The target is a GIY-YIG domain-containing protein from Candidatus Yanofskybacteria, possibly represented here by a single domain. The site combines two helical stretches with neighbouring strands and a loop, and presents a mix of aromatic and charged side chains. The binder is a nanobody, numbered sequentially along its chain rather than by an antibody scheme. However plausible, all structures and binding effects described here are computed, not measured.

Target sequence: MYFVYIIQYSETKQIYIGSTNNLRHRLIEHNSHNTKSTHRTSGEWSLRYAEIYIDKQNALDREYKLKYHGSAKQKLLKRIEKSLL

Starting nanobody: QVQLVESGGGLVQPGGSLRLSCAASGFTVSSYHMAWFRQAPGKEREGVSWLDYEGGTTTYVDSVKDRFTISRHNANNTVYLQMNMLKPEDTAIYYCAAEDPIIPGPYNGGMNYWGQGTQVTVSS

Predicted complex (target, then binder):
């Protein structure tokens, strides 16, 4: 089971789109590396949205579309705007 | 220190082929999502192809599907873009890029590293 997810950084409001087969562990990883590697000292990443796919290829195709095809991303962000910071 | 160096660009006639190379140093290409982008004169940079860090999945923009192939060769830490049946609208500067699936890149982006680009010109 594969997740295509959106996280947002509390300090800058930066959006990141990713995929994983273990959403809880991946969110911990984002926040662990944030404090050590990126100079971001006071904010954190939080999960704002997730989609679930059984097939890995479907998930990765969706991740690519959301990252690099602006209309798909903007439509989704508009639909979930109340879930964004 | 991370570096991505593209090569293999040039001038080619419509219908021709080119293979672009992206040699990486300072990180292992099998640990990153690898991608090709292009920027035509007067246009925004657009994604062309994407290869997930686990190496099992490739994705392409519709306009290059079935003509371009992204691949990765872990032994020489290099990513390739095979471009076949080239058209004048493929004329652009082509960039290699890498995204850490854990540590997002700079504000408004996901890609951590970018190459300097290689010019591809398709003209009769």
């Amino acid at each position: 089971m594969y997740f295509v997810y959106i996280i947002q950084y509390s300090e800058t409001k930066q959006i990141y789109i990713g995929s994983t087969n273990n959403l809880r562990h991946r969110l911990i990883e984002h926040n662990s590396h944030n404090t050590k590697s990126t100079h971001r000292t006071s904010g954190e990443w939080s999960l704002r949205y997730a989609e679930i796919y059984i097939d890995k290829q479907n998930a990765l195709d969706r991740e690519y579309k959301l990252k690099y095809h602006g209309s798909a991303k903007q439509k989704l962000l508009k639909r979930i705007e109340k879930s964004l910071l | 220190q991370v570096q991505l160096v593209e090569s293999g660009g040039g001038l080619v006639q419509p219908g021709g082929s080119l293979r672009l190379s992206c040699a990486a140093s300072g990180f292992t290409v099998s640990s990153y999502h690898m991608a090709w982008f292009r920027q035509a004169p007067g246009k925004e940079r657009e994604g062309v192809s994407w290869l997930d860090y686990e190496g099992g999945t490739t994705t392409y923009v519709d306009s290059v599907k079935d003509r371009f192939t992204i691949s990765r060769h872990n032994a020489n830490n290099t990513v390739y873009l095979q471009m076949n049946m080239l058209k004048p609208e493929d004329t652009a500067i082509y960039y290699c890029a890498a995204e850490d699936p854990i540590i997002p890149g700079p504000y408004n982006g996901g890609m951590n590293y970018w190459g300097q680009g290689t010019q591809v010109t398709v003209s009769s």

In the starting design, CDR2 and nearby framework residues lie against the target helix carrying Leu60, Glu63, Tyr64 and Tyr68. CDR3 reaches across to the target's Tyr16, His30, His33 and Trp45. Every change is made in the binder.

With the starting design as the baseline, Thr57→Trp + Pro104→Ile raises predicted affinity. In CDR2, Thr57 touches only the target's Leu60, whereas the broad indole also covers Lys56 and Gln57. In CDR3, Ile104 keeps proline's contacts with target Tyr16 and Trp45, adds His30 and Arg40, and hydrogen-bonds to Arg40 through its backbone. Both changes plausibly bury more surface, and both are carried forward.

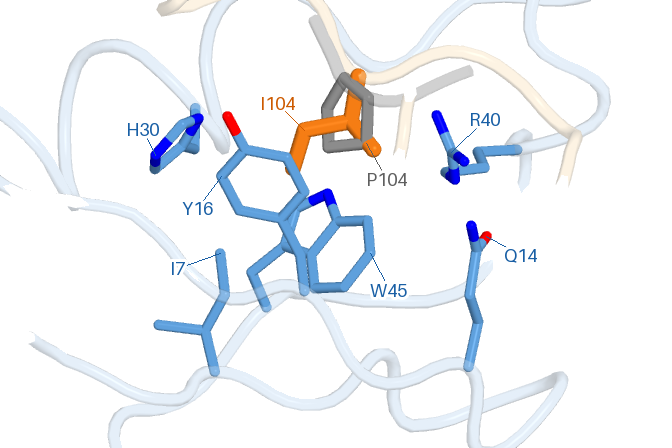
Pro104→Ile, with the old side chain gray, the new one orange, and target residues including Tyr16, His30, Arg40 and Trp45 blue. Only one of the repeated predictions is pictured each time, with dashes for its possible hydrogen bonds; the text counts only contacts that most of the models share.

Should Asp52→Ile + Ile102→Leu be made, recognition of the target is predicted to deteriorate sharply. Beforehand, Asp52 rests on target Leu60, while Ile102 lies against Glu29 and His33 with a backbone hydrogen bond to His30. The variant cannot be placed reliably, so neither change can be singled out.

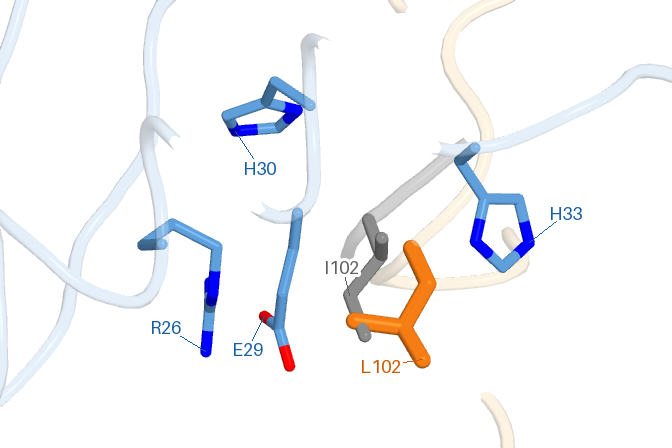
Ile102→Leu beside target Arg26, Glu29, His30 and His33.

The Trp50→Met + Pro101→Tyr + Ile104→His + Asn108→Gln variant is modelled as a much weaker binder than the best design so far. No dependable binding geometry emerges. Pro101 and Asn108 offer little contact to lose, so disturbing Trp50, which spans target Leu60, Glu63, Tyr64 and Tyr68, or the well-packed Ile104 is a likelier cause.

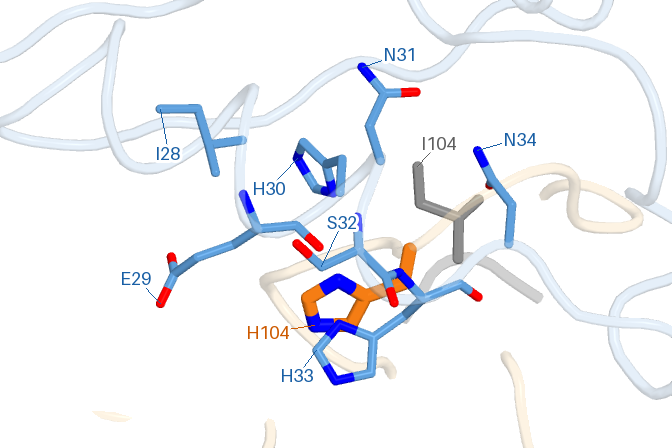
Ile104→His, overlaid on the earlier pose, near target Glu29, His30 and His33.

Against the best design so far, Trp50→Phe + Ile104→Asn is predicted to leave a far poorer binder. Its placement is uncertain. Phenylalanine offers less surface to the target helix, and a polar amide probably suits the aromatic patch at target Tyr16 and Trp45 less well than isoleucine.

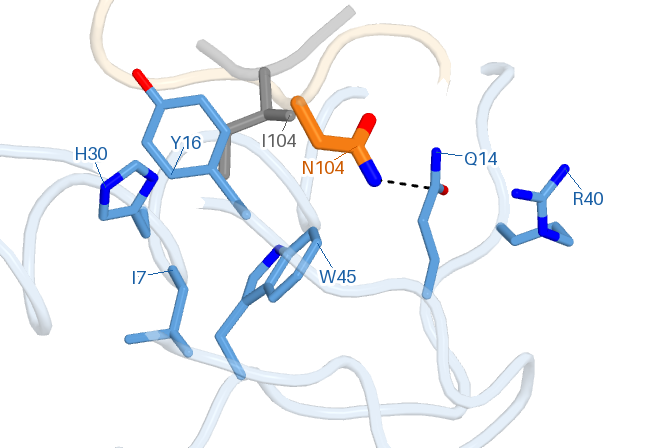
Ile104→Asn among target Tyr16, His30, Arg40 and Trp45.

Tyr53→Arg + Asp100→Glu + Ile104→Val + Pro106→Ile greatly lowers predicted affinity. No convincing complex results. Tyr53 and Asp100 only graze the target, but valine shortens a central contact, and replacing Pro106, which rests on target His39, may loosen CDR3.

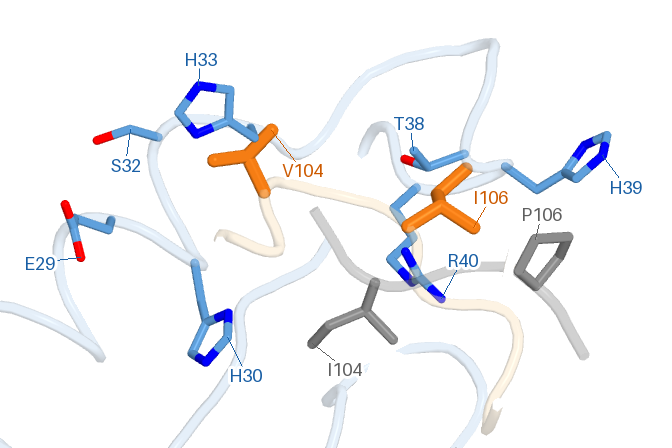
Ile104→Val and Pro106→Ile, overlaid on the earlier pose, near target His30, His39 and Arg40.

With Ile103→His + Tyr107→Leu, recognition is expected to deteriorate. Ile103 lies against target His33, whereas histidine finds no stable partner, and position 107 remains peripheral. Binder Ile104 also loses target Arg40, and Pro106 loses His39, suggesting that the disturbance spreads along CDR3.

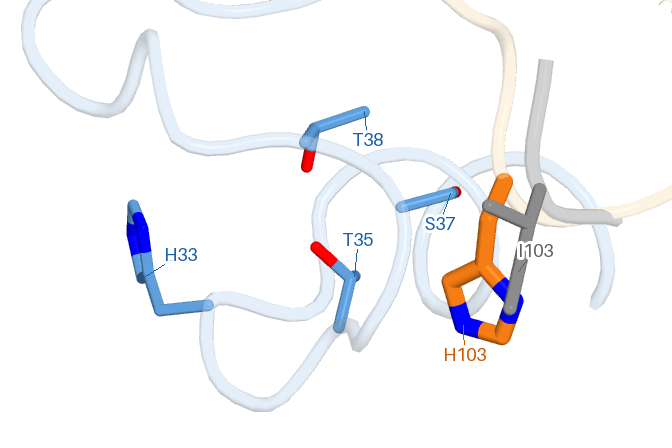
Ile103→His near target His33, Thr35 and Thr38.

The Pro101→Val + Ile103→Val + Ile104→Lys + Gly110→Ala variant is a weaker binder in the prediction. The pose shifts: Val103 takes over target Tyr16 and Trp45, while the charged Lys104 barely reaches the surface. Binder Glu99 and Ile102 lose their hydrogen bonds to Tyr16 and His30, respectively, and the new backbone bonds apparently do not compensate.

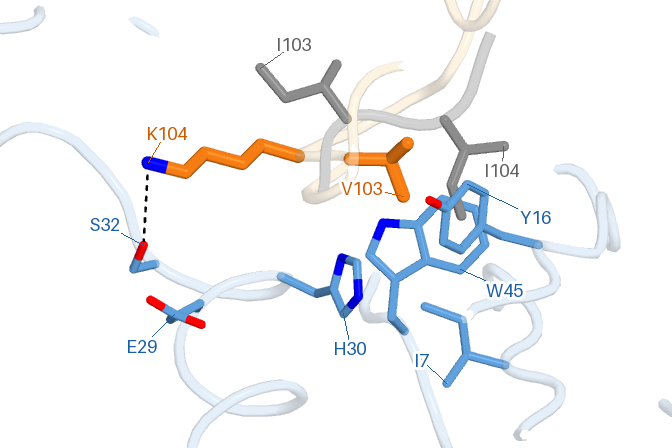
Ile104→Lys and Ile103→Val near target Tyr16, His30 and Trp45, with the old binder overlaid on the new pose.

Against the best design so far, Trp50→Leu + Asp52→Arg + Asp100→His + Tyr107→His is predicted to give a better binder. Leu50 keeps target Tyr64 and Tyr68 but gives up Leu60 and Glu63. Arg52 engages both of those, forming a salt bridge with Glu63 and a hydrogen bond to the Leu60 backbone. The two histidines remain marginal, so charge pairing is an attractive explanation, though it is not tested alone. All four changes are kept.

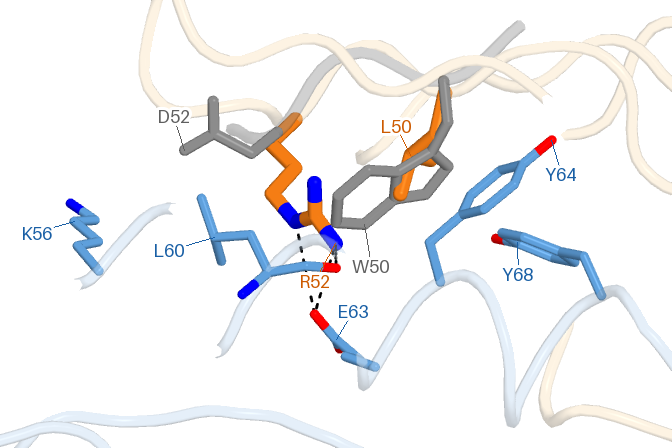
Trp50→Leu and Asp52→Arg against target Leu60, Glu63, Tyr64 and Tyr68.

From this new baseline, Leu50→Ile + Ile103→Thr + Asn108→Lys + Gly110→His lowers computed affinity substantially. The binder has no reliable position on the target. Possible causes include altered packing against target Tyr64, Tyr68 and His33, and a lysine introduced near the target's like-charged Lys73.

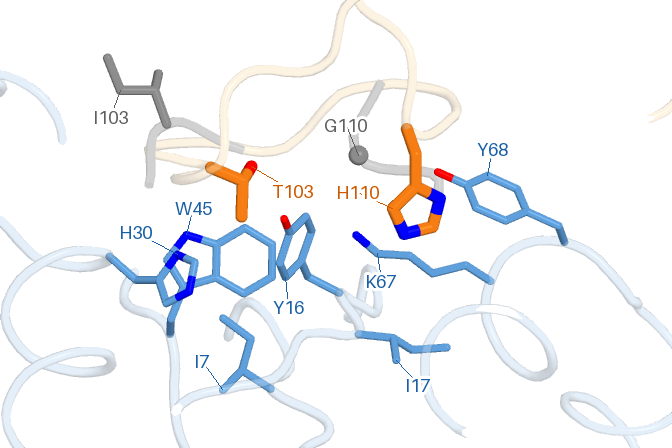
Ile103→Thr and Gly110→His, with target Tyr16, His30, Trp45 and Tyr68.

Should Leu50→Val + Gly105→Lys be made, predicted recognition falls steeply. Valine still contacts both target tyrosines, 64 and 68. Lys105, however, loses glycine's backbone hydrogen bonds to target Gln14 and Arg40, and binder Ile104 loses its own bond to Arg40. This part of CDR3 may need glycine's small size or flexibility.

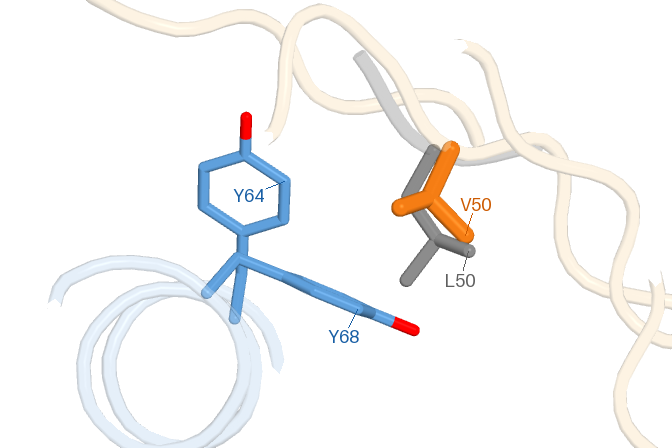
Leu50→Val against target Tyr64 and Tyr68.

The Leu50→Pro + Trp57→Asn + Pro101→Asp + Ile103→Leu variant is predicted to bind far more weakly. Its docking is unresolved. Asparagine removes the indole covering target Lys56, Gln57 and Leu60, and proline may distort the binder strand at position 50, but the effects cannot be separated.

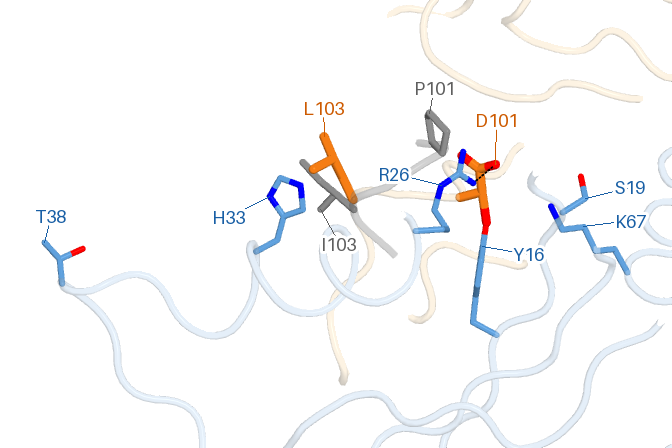
Pro101→Asp and Ile103→Leu near target Tyr16, Arg26 and His33.

Arg52→Val + Ile103→Glu is predicted to leave a poorer binder than the best design so far. Valine still touches target Leu60 but can form neither the Glu63 salt bridge nor the hydrogen bond. Glu103 leaves target His33 for Thr35 and Thr38. New hydrogen bonds from binder Thr58 and Thr59 seem insufficient to offset these losses.

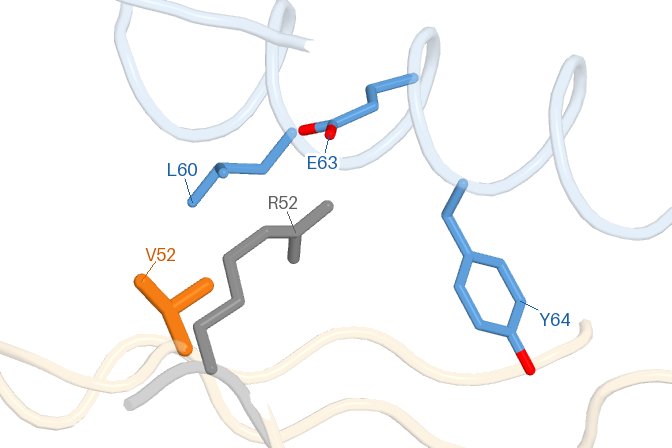
Arg52→Val beside target Leu60, Glu63 and Tyr64.

Relative to the same baseline, Ile102→Thr + Gly105→Glu sharply lowers modelled affinity. Thr102 keeps the backbone bond to target His30 but trades packing on Glu29 and His33 for a hydrogen bond to His33. Glu105 makes no lasting contact, and binder Ile104 releases Arg40. Replacing Gly105 with either charge thus accompanies loss of the Arg40 bonds.

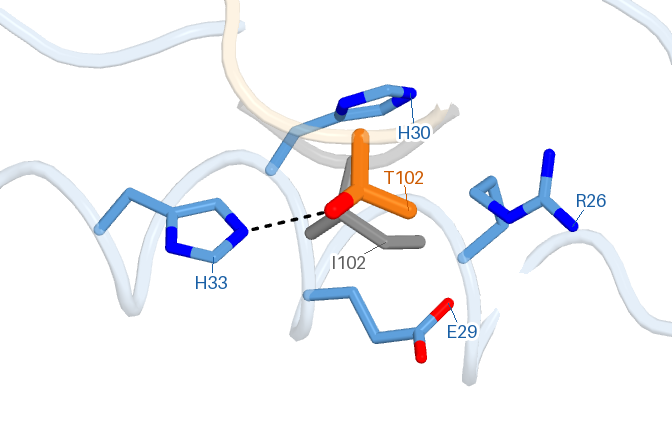
Ile102→Thr beside target Glu29, His30 and His33.

With Arg52→His + Glu54→Asp + Trp57→Ser + Ile102→Gly, recognition is expected to deteriorate severely. No trustworthy pose is found. Glu54 has no steady partner, but the other changes remove the side chains that engage target Glu63, Lys56 and His33, probably weakening both CDRs' contacts at once.

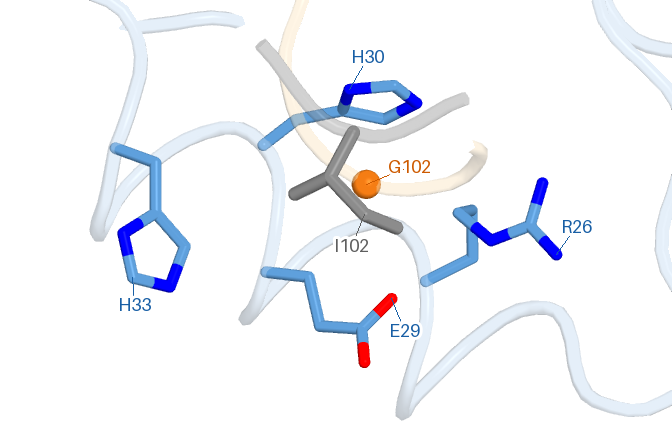
Ile102→Gly near target Glu29, His30 and His33.

The Arg52→Phe + Ile103→Thr variant is computed to be a much weaker binder. Phenylalanine retains target Leu60 but forfeits the Glu63 salt bridge. The pose shifts, with Thr103 moving from target His33 to Tyr16, His30 and Trp45. As in the Val103 variant, binder Glu99 and Ile102 lose hydrogen bonds, suggesting that position 103 helps keep CDR3 in register.

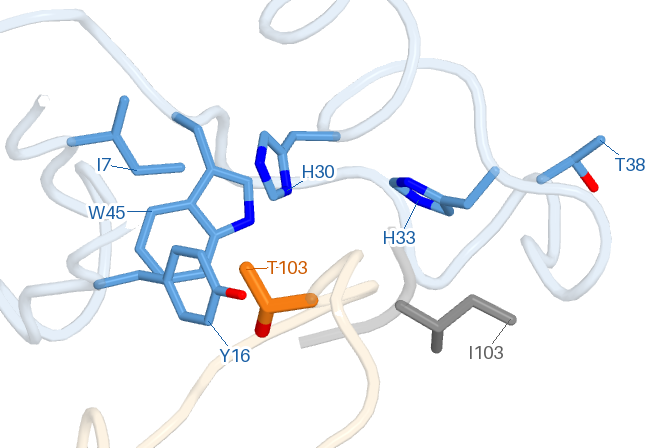
Ile103→Thr among target Tyr16, His30, His33 and Trp45.

Against the best design so far, Glu99→Leu + Ile104→Val is predicted to leave a far poorer binder. The complex is too uncertain to interpret. Glu99 at the base of CDR3 hydrogen-bonds to target Tyr16 and Tyr68 and forms a salt bridge with Lys67. A leucine side chain can do none of this, although the shorter Val104 may also contribute.

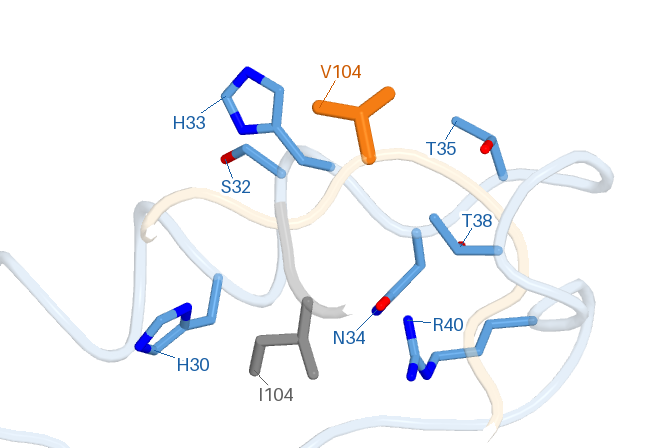
Ile104→Val, overlaid on the earlier pose, near target His30, His33 and Arg40.

Thr58→Ala + Ile104→Thr lowers predicted affinity by a wide margin. Again the binder cannot be placed with confidence. Since Thr58 only brushes target Gln57, the likelier cause is the smaller, more polar residue facing target Tyr16 and Trp45.

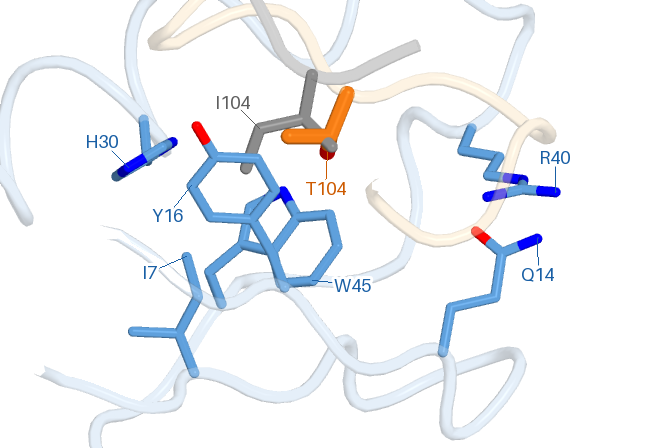
Ile104→Thr among target Tyr16, His30, Arg40 and Trp45.

Should Ala35→Pro + Gly109→Asn be made, recognition is predicted to improve. In CDR1, Ala35 scarcely reaches target Tyr68, whereas proline packs against its ring. In CDR3, the nearly contact-free Gly109 becomes an amide that hydrogen-bonds to target Lys73 and the Lys67 backbone. These gains apparently outweigh the lost hydrogen bonds from binder Gly47 to Tyr64 and from Arg52 to Leu60. Both changes are kept.

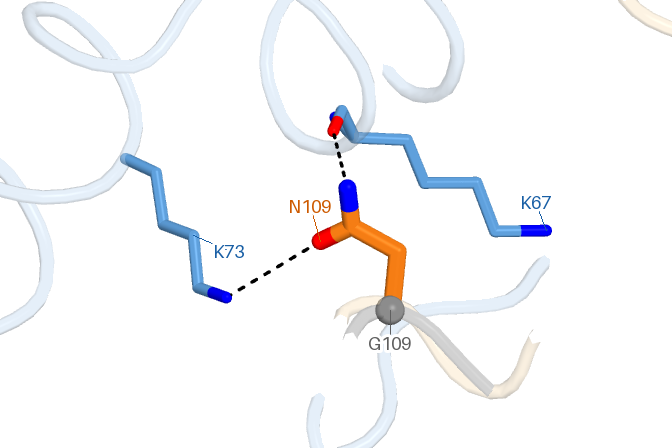
Gly109→Asn beside target Lys67 and Lys73.

The best design overall carries Ala35→Pro + Trp50→Leu + Asp52→Arg + Thr57→Trp + Asp100→His + Pro104→Ile + Tyr107→His + Gly109→Asn. It is predicted to bind far better than the starting design, with moderate confidence in the modelled interface.

Final nanobody: QVQLVESGGGLVQPGGSLRLSCAASGFTVSSYHMPWFRQAPGKEREGVSLLRYEGGWTTYVDSVKDRFTISRHNANNTVYLQMNMLKPEDTAIYYCAAEHPIIIGPHNNGMNYWGQGTQVTVSS

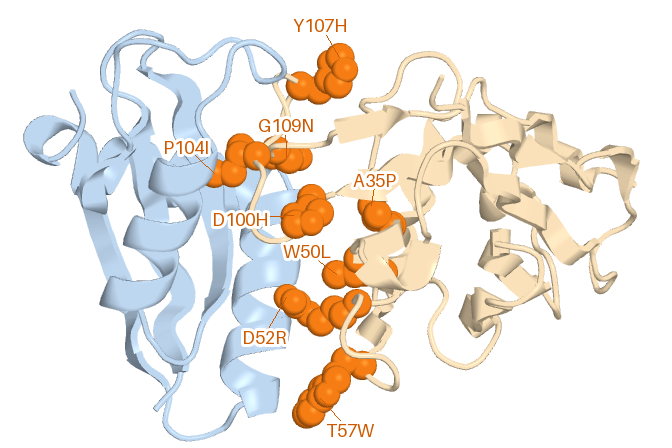
The final complex, with the target pale blue, the binder pale orange, and side chains that differ from the start as orange spheres.

Because no change is tested alone, the target's preferences are inferences. Along its helix, the predictions favor nonpolar packing: Trp57 over target Lys56, Gln57 and Leu60, Leu50 against Tyr64, and Pro35, Phe37 and Met111 around Tyr68. They also favor matched polar partners, with binder Arg52 facing Glu63, Glu99 linking Tyr16, Lys67 and Tyr68, and Asn109 reaching Lys73.

At the other end of the site, they favor isoleucines at binder positions 102 to 104, covering target His33, His30, Tyr16 and Trp45, followed by Gly105 with its backbone bonded to Gln14 and Arg40. They disfavor shortening these isoleucines or making them polar, placing a charged side chain at 105, shrinking Trp57, and removing the charge at 52 or 99.